# Designing a minibinder for a SnoaL-like domain-containing protein

The target is a SnoaL-like domain-containing protein.

Target sequence: MLGLVLSTSPQRGPRVSLALEDRLAITELVSLHGHLVDDGCLDRLEELFTADVVYDLTDFGQEPLHGVAAIREAAWELGAANPVAHHVTNVVVTASADGQVHVRSKGLGIKADGSCGSVSYDDTVVRTADGWRISHRKLSPRRTPLSGKTKPA

Starting binder: MSKEELYRAIIAFLKENDPIAYERFKEIYRKKGAKQVLKMFLIYDIFSYKPASEELLEAVRRSQ

Computed backbone of the complex, before any changes:
């Protein structure tokens, strides 16, 4: 009994240790999004997303898209109304103590008339048999400086 | 506003601000109706530099 506390470390989930190769692969994964969409390679979206991905658009008033097929269909339906270019930048990969891997990045969409808009991506990524994939992506608008925060009193 | 009134407001905005999207959204309306236009407009707006008026966007969001 006395050794039980000392012999049983506090239970924590598996510690995620990201090798440099994994960190690089995840960075390339989120960057690949812009390339695949801009090139019209929507048949390759399974290289980015799990089949059951949740694409959370609720900050834009739209219900989440469920599944990579729904993402593909939305992109096809927008057609020529899509941005002409999608840039993914500011990639930060974080491994949490519970073993989840998160990625924060920015999305910059450039329209045909040269105007642009910016979003934040908050991603959960998972390792699959075929490499890393995004299983959850939340988009947030980037339209308010400092996210509306003002100097503390 | 009804969904049909919101469709007309969206189309008026797009005609003024994005002629390519204007033509595409008329096609979406023809094939799938106003409800689908409203859904796709919120997705379209994600990357807008000059978004539709906040009044229009809120009305569309409430109709979803």
């Amino acid at each position: 009994m006395l050794g039980l506390v000392l012999s049983t470390s506090p239970q924590r989930g598996p510690r995620v240790s990201l090798a440099l190769e994994d960190r690089l692969a995840i960075t390339e994964l989120v960057s690949l999004h812009g390339h695949l969409v801009d090139d019209g390679c929507l048949d390759r979206l399974e290289e980015l997303f799990t089949a059951d991905v949740v694409y959370d658009l609720t900050d834009f008033g739209q219900e989440p898209l469920h599944g990579v097929a729904a993402i593909r269909e939305a992109a096809w339906e927008l057609g020529a109304a899509n941005p002409v270019a999608h840039h993914v930048t500011n990639v930060v990969v974080t491994a949490s103590a519970d073993g989840q891997v998160h990625v924060r990045s920015k999305g910059l969409g450039i329209k045909a008339d040269g105007s642009c808009g910016s979003v934040s991506y908050d991603d959960t990524v998972v390792r699959t048999a075929d490499g890393w994939r995004i299983s959850h992506r939340k988009l947030s608008p980037r339209r308010t400086p400092l996210s509306g925060k003002t100097k503390p009193a | 506003m009804s969904k049909e009134e919101l469709y007309r407001a969206i189309i008026a905005f797009l005609k003024e601000n994005d002629p390519i999207a204007y033509e595409r959204f008329k096609e979406i309306y023809r094939k799938k109706g106003a409800k689908q236009v409203l859904k796709m407009f919120l997705i379209y707006d994600i990357f807008s530099y000059k978004p539709a008026s906040e009044e229009l966007l809120e009305a569309v969001r409430r109709s979803q």

Every structure and outcome here comes from computational prediction, and none has been measured.

## Mutant 1: F25K

Problem: Which is predicted to bind more tightly, F25K or the starting design?

Solution: The starting design. F25, on the binder's second helix, rests against target L78, whereas lysine only grazes L78 and A81. A charged side chain is probably a poor partner for this nonpolar patch.

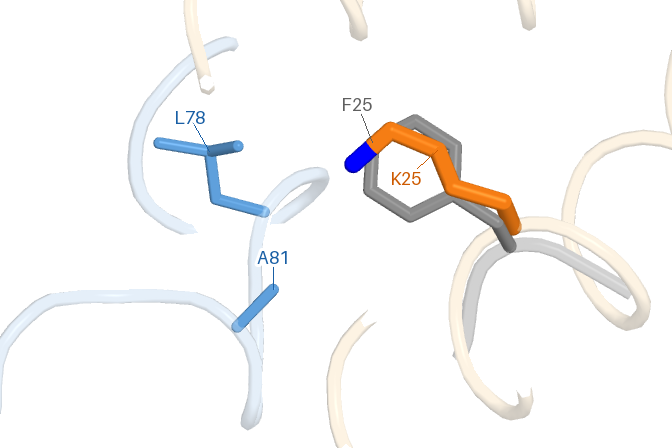
F25K near target L78 and A81, with the old side chain gray, the new one orange and target residues blue. These views use one predicted model apiece and draw its polar contacts as dashes; the text follows the consensus of the predictions, so the two can differ.

## Mutant 2: I46V

Problem: Do the predictions make I46V worth synthesizing for tighter binding?

Solution: Yes, and it becomes the best design so far. On the binder's third helix, valine keeps isoleucine's contact with target F60 but gives up L139 and a backbone hydrogen bond to R143. Hydrogen bonds disappear elsewhere too, so the contacts don't explain the gain.

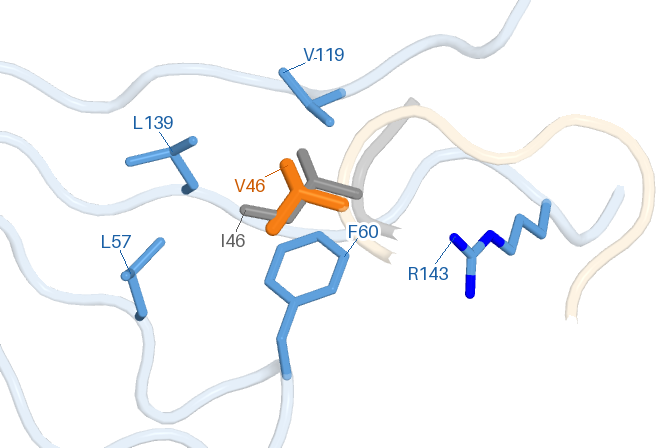
I46V with target L57, F60, V119, L139 and R143.

## Mutant 3: K50V

Problem: Would K50V make predicted binding suffer?

Solution: No, it holds steady. The binder's loop residue K50 has no lasting target contact, while valine leans on target K111. Binder F47 meanwhile loses target H86, G107 and L108, perhaps cancelling any benefit. The mutation is not kept.

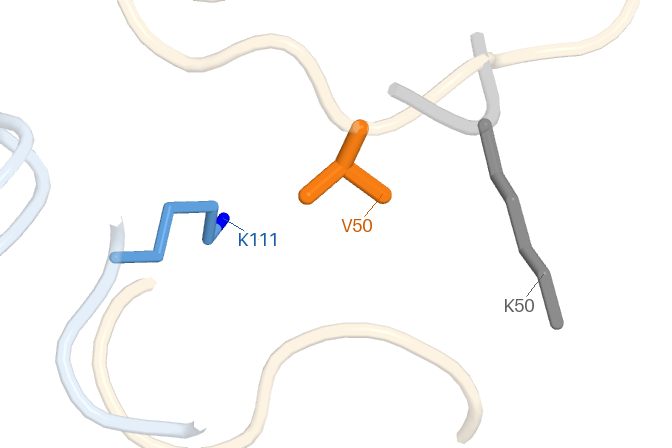
K50V beside target K111, with the old binder laid onto the new pose.

## Mutant 4: P19K/Y49M/K50V

Problem: Is P19K/Y49M/K50V predicted to bind more strongly than the best design so far?

Solution: Yes, and all three mutations carry forward. In the binder's loop, Y49 lay against target S115 and C116; methionine spreads across the strand residues G107, L108, G109, G117, S118 and V119. Glycines leave room that a flexible, nonpolar chain may fill well.

Binder V50 meets target K111 and C116, while position 19 makes no steady contact before or after. The pose also shifts, moving binder F47 from target P83 and H86 toward Y55. Y49M is a plausible contributor, but is never tested alone.

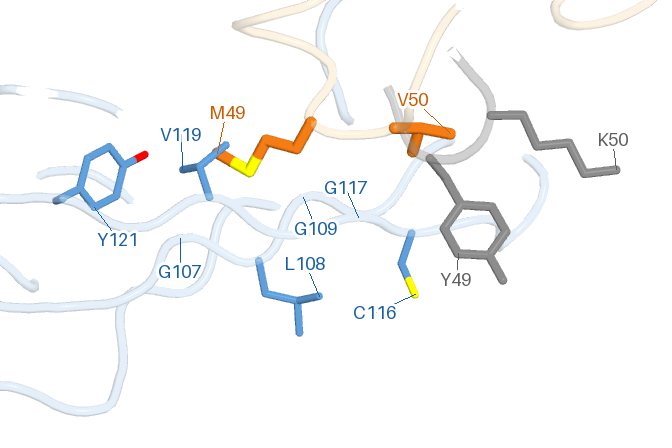
Y49M and K50V with target G107–G109, C116, G117, V119 and Y121, the old binder laid onto the new pose.

## Mutant 5: I28L/D45E/F47Y

Problem: Which has the tighter predicted binding, I28L/D45E/F47Y or the best design so far?

Solution: The best design so far. Binder F47 sits among target Y55, A74, A75 and L78. Tyrosine loses Y55 and hydrogen-bonds to the target's I71 backbone, and its hydroxyl may be awkward in this largely nonpolar pocket. Binder E45 keeps the salt bridge to target R143 but loses the backbone hydrogen bond, and position 28 still just brushes target E77. No single mutation can be blamed.

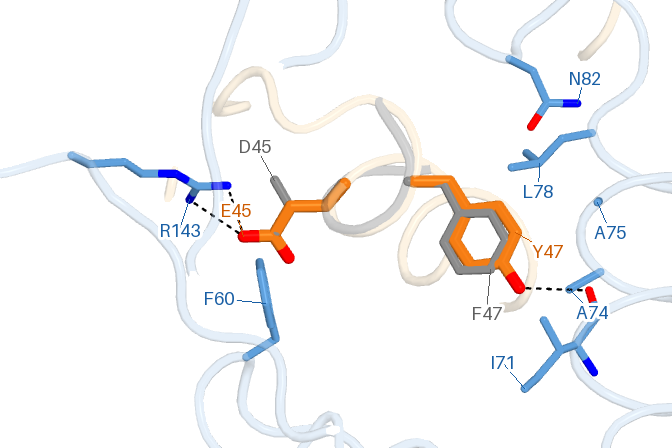
F47Y and D45E with target F60, I71, A74, A75, L78, N82 and R143.

## Mutant 6: I43F/S48I/M49L

Problem: Going by the predictions, is I43F/S48I/M49L worth making?

Solution: No, it is expected to bind far worse. Binder L49 retains target G117–V119 but loses G107–G109, suggesting that branched leucine cannot match methionine's reach. Binder F43 trades target L78 for L65 and A74, and I48 presses on target N82, P83 and K111, where serine made little contact. Either bulkier residue could also contribute.

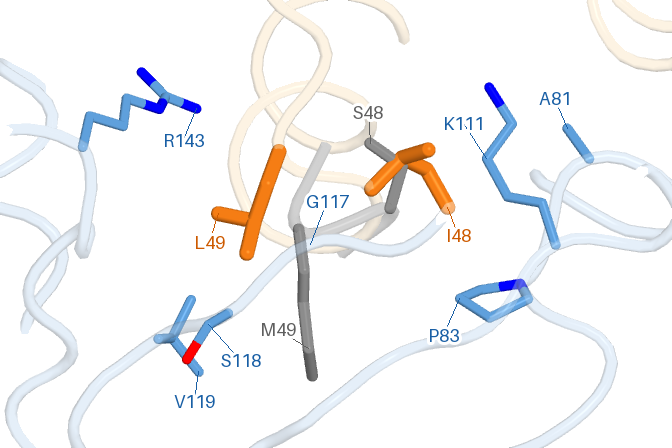
M49L and S48I with target A81, P83, K111, G117–V119 and R143.

## Mutant 7: A21I/I43M/V50R

Problem: Would predicted binding suffer with A21I/I43M/V50R?

Solution: Yes, badly. Binder V50 nestled against target K111 and C116, whereas arginine brings a positive charge close to K111. Repulsion is plausible, though lysine was tolerated here in the earlier pose, without steady contact. Binder M43 also leaves target L78 for L57, L65 and A74, while I21 keeps alanine's contact with target A81.

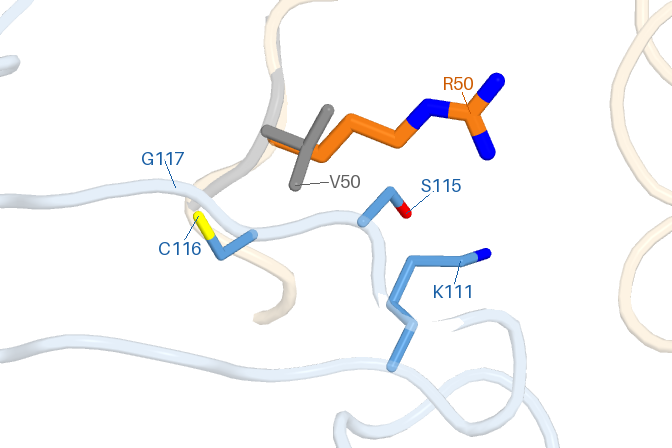
V50R with target K111, S115, C116 and G117.

## Mutant 8: D45A

Problem: Is D45A predicted to bind more strongly?

Solution: No, it appears comparable, and D45 stays. Alanine gives up the salt bridge and backbone hydrogen bond to target R143, only skimming it and F60. The ion pair apparently adds little, as often happens when water competes for the charges.

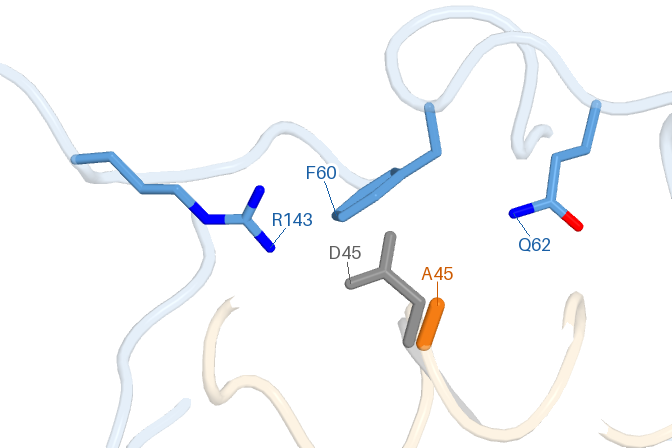
D45A with target F60, Q62 and R143.

## Mutant 9: M49Y/V50L/P51E

Problem: Compare M49Y/V50L/P51E with the best design so far: which is modelled to bind more tightly?

Solution: The best design so far. Binder Y49 reaches target P83 and hydrogen-bonds to Y121, but loses G107 and S118. Binder L50 lets go of target K111 and C116, and E51 lies against target R143 as proline did. The new hydrogen bond seemingly cannot offset the rearranged loop packing.

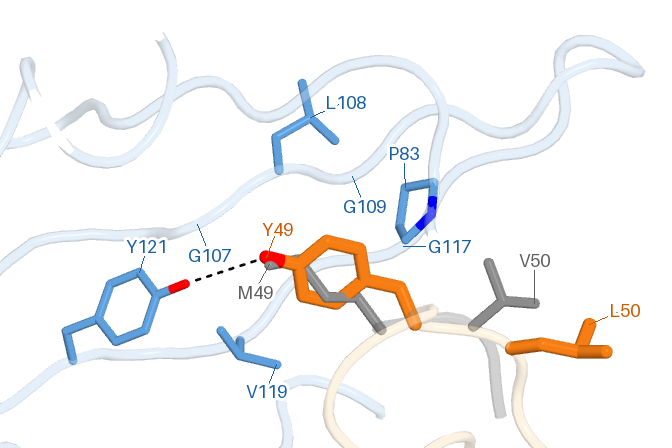
M49Y and V50L with target P83, G107–G109, G117, V119 and Y121.

## Mutant 10: F13Y/S48T/A52V

Problem: Is F13Y/S48T/A52V worth synthesizing for tighter predicted binding?

Solution: Yes, and it becomes the best design so far. At the end of the binder's third helix, T48 lightly touches target A81 and G109 as well as serine's neighbors, P83 and K111. Binder M49 gains a backbone hydrogen bond to target R143. Positions 13 and 52 have no steady target contact either way. The mutations may help settle the loop, but the contacts give no clear explanation.

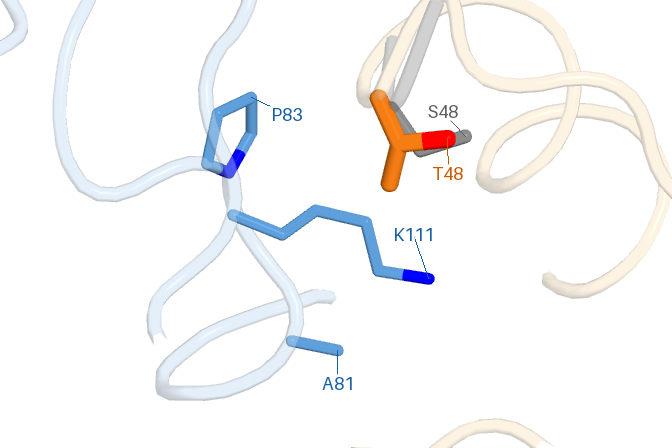
S48T with target A81, P83 and K111.

## Mutant 11: M40K/L42Q/M49T

Problem: If M40K/L42Q/M49T were made, would predicted binding suffer?

Solution: Yes, severely. On the binder's third helix, K40 forms a salt bridge with target E77 but loses methionine's packing on A74 and L78. Q42 still touches target Q62, without the backbone hydrogen bond. Binder T49 hydrogen-bonds to the backbone of target G109 and G117, yet loses G107, L108 and R143. These polar gains probably don't repay the lost nonpolar contact.

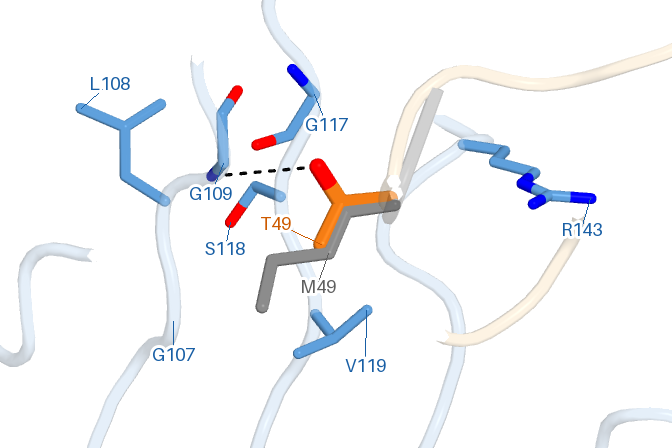
M49T with target G107–G109, G117–V119 and R143.

## Mutant 12: R24V

Problem: Does R24V strengthen predicted binding?

Solution: No, it looks similar and is not kept. On the binder's second helix, valine loses arginine's hydrogen bond to the target's E77 backbone, but still covers L78 and A81 and adds A80. Packing may be this position's main job.

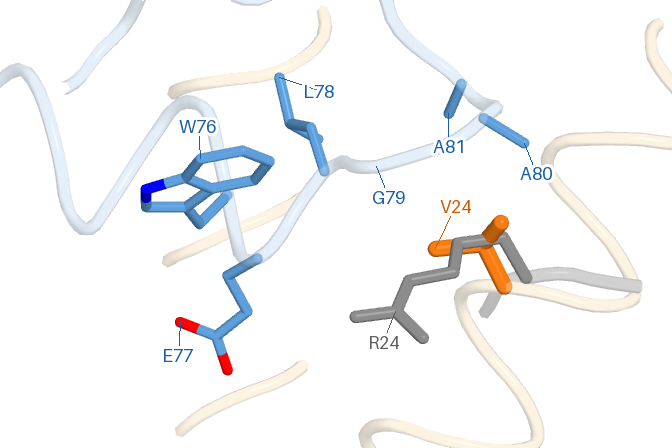
R24V along target W76–A81.

## Mutant 13: R61K

Problem: Which is predicted to bind more tightly, R61K or the best design so far?

Solution: Neither; they look equivalent, so R61 stays. From the binder's fourth helix, both side chains hydrogen-bond to the backbone of target F60, and either donor seems adequate.

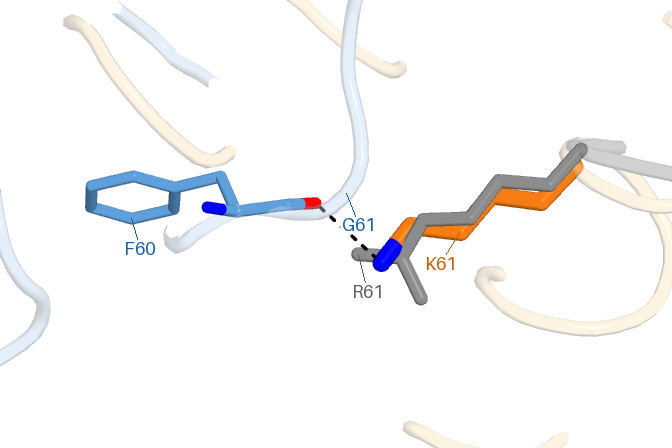
R61K beside target F60 and G61.

## Mutant 14: I20W/Y44M/V46I

Problem: Do the predictions justify making I20W/Y44M/V46I for tighter binding?

Solution: Probably not; binding looks unchanged. Binder W20 adds target A112 to its A80 contact, and I46 adds target L57 and Q62 to F60. Binder M44 keeps target L78 but loses tyrosine's A81 contact and hydrogen bond to K111. Gains and losses may balance, and none of the mutations is kept.

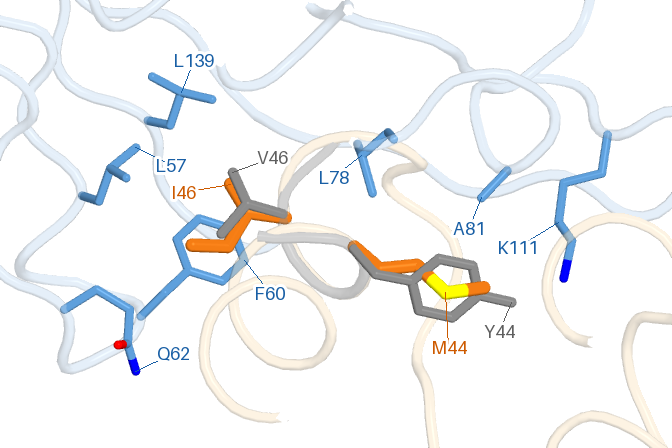
V46I and Y44M with target L57, F60, Q62, L78, A81, K111 and L139.

## Mutant 15: F47V

Problem: Would F47V hurt predicted binding?

Solution: Yes. Valine touches target L78 and P83 but loses Y55, A74 and A75, and binder I43 and Y44 both slip off L78. This single mutation suggests that the pocket needs phenylalanine's large nonpolar ring.

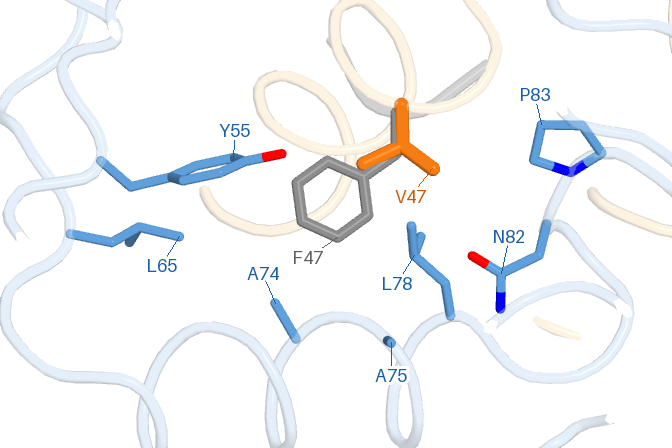
F47V with target Y55, L65, A74, A75, L78, N82 and P83.

## Mutant 16: R24K

Problem: Is R24K predicted to bind more strongly?

Solution: No, it appears comparable, and R24 remains. Like valine, lysine keeps contact with target L78 and A81 without the hydrogen bond to E77, further suggesting that this bond is dispensable.

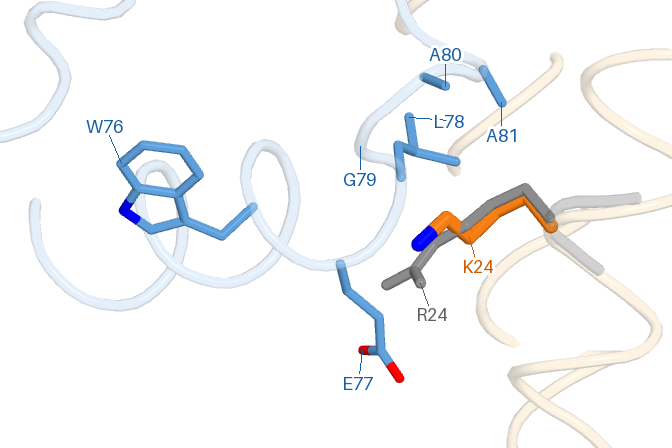
R24K along target W76–A81.

## Mutant 17: V46I

Problem: Which is expected to bind more tightly, V46I or the best design so far?

Solution: Neither, so V46 stays. Isoleucine adds target L57 and Q62 to F60, while binder L42 and M49 lose their backbone hydrogen bonds to target Q62 and R143. Valine's advantage in mutant 2 apparently depended on the surrounding sequence or pose.

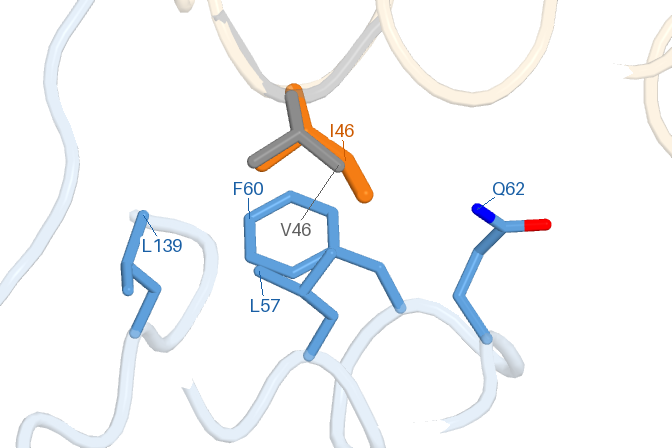
V46I with target L57, F60, Q62 and L139.

## Mutant 18: L42F/Y44F/M49W

Problem: Is L42F/Y44F/M49W worth synthesizing, according to the predictions?

Solution: No, it is expected to bind far worse. Binder W49 covers methionine's strand contacts plus target H86 and Y121, but loses the backbone hydrogen bond to R143. Binder F42 and F44 keep their packing while losing hydrogen bonds to target Q62 and K111, respectively. Those losses, or strain from the rigid tryptophan, may outweigh the added contact.

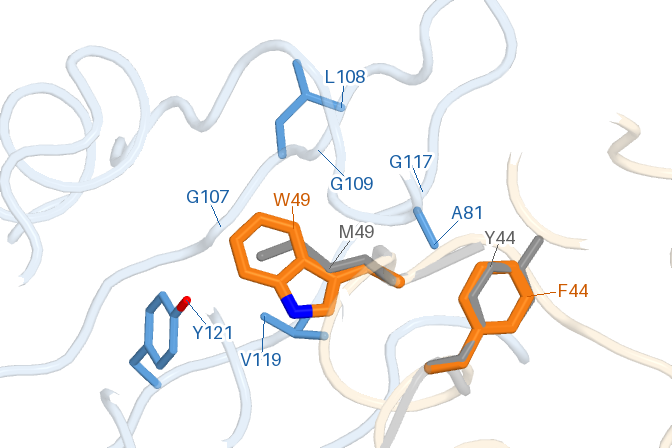
M49W and Y44F with target A81, G107–G109, G117, V119 and Y121.

## The best design

Mutant 10 is the overall best, carrying F13Y/P19K/I46V/S48T/Y49M/K50V/A52V. It is predicted to bind far better than the starting design, with a confidently modelled interface.

Final binder: MSKEELYRAIIAYLKENDKIAYERFKEIYRKKGAKQVLKMFLIYDVFTMVPVSEELLEAVRRSQ

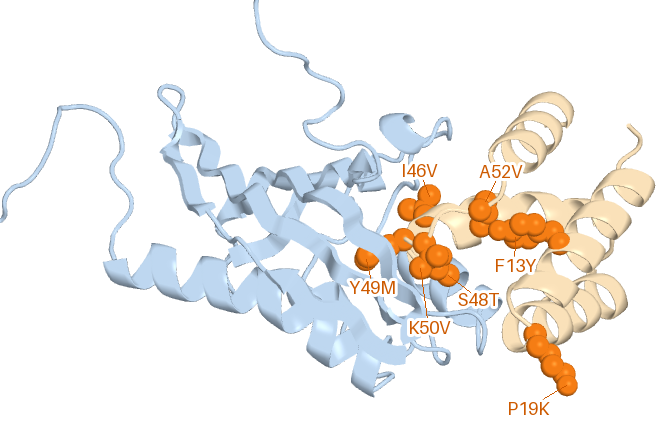
The final complex, with the target pale blue, the binder pale orange and side chains that differ from the start as orange spheres.

## What this target wants

The predictions favor well-fitted nonpolar packing. Binder F47 fills the pocket of target Y55, A74, A75 and L78, while binder F25, M40, I43 and Y44 gather around L78. Flexible M49 spans target G107–G109 and G117–V119. Every mutant replacing it fares worse, though each carries other mutations too.

Around this core, the predictions favor valine or isoleucine at binder position 46 against target F60, threonine at 48, and valine at 50 beside target K111. Binder positions 24, 45 and 61 tolerate the substitutions tried.

The clearest changes to avoid are lysine at binder position 25 and valine at 47. The combined mutants also caution against lysine at 40, larger residues at 43 and arginine at 50. Extra hydrogen bonds or salt bridges do not rescue predicted binding in the mutants that lose core packing.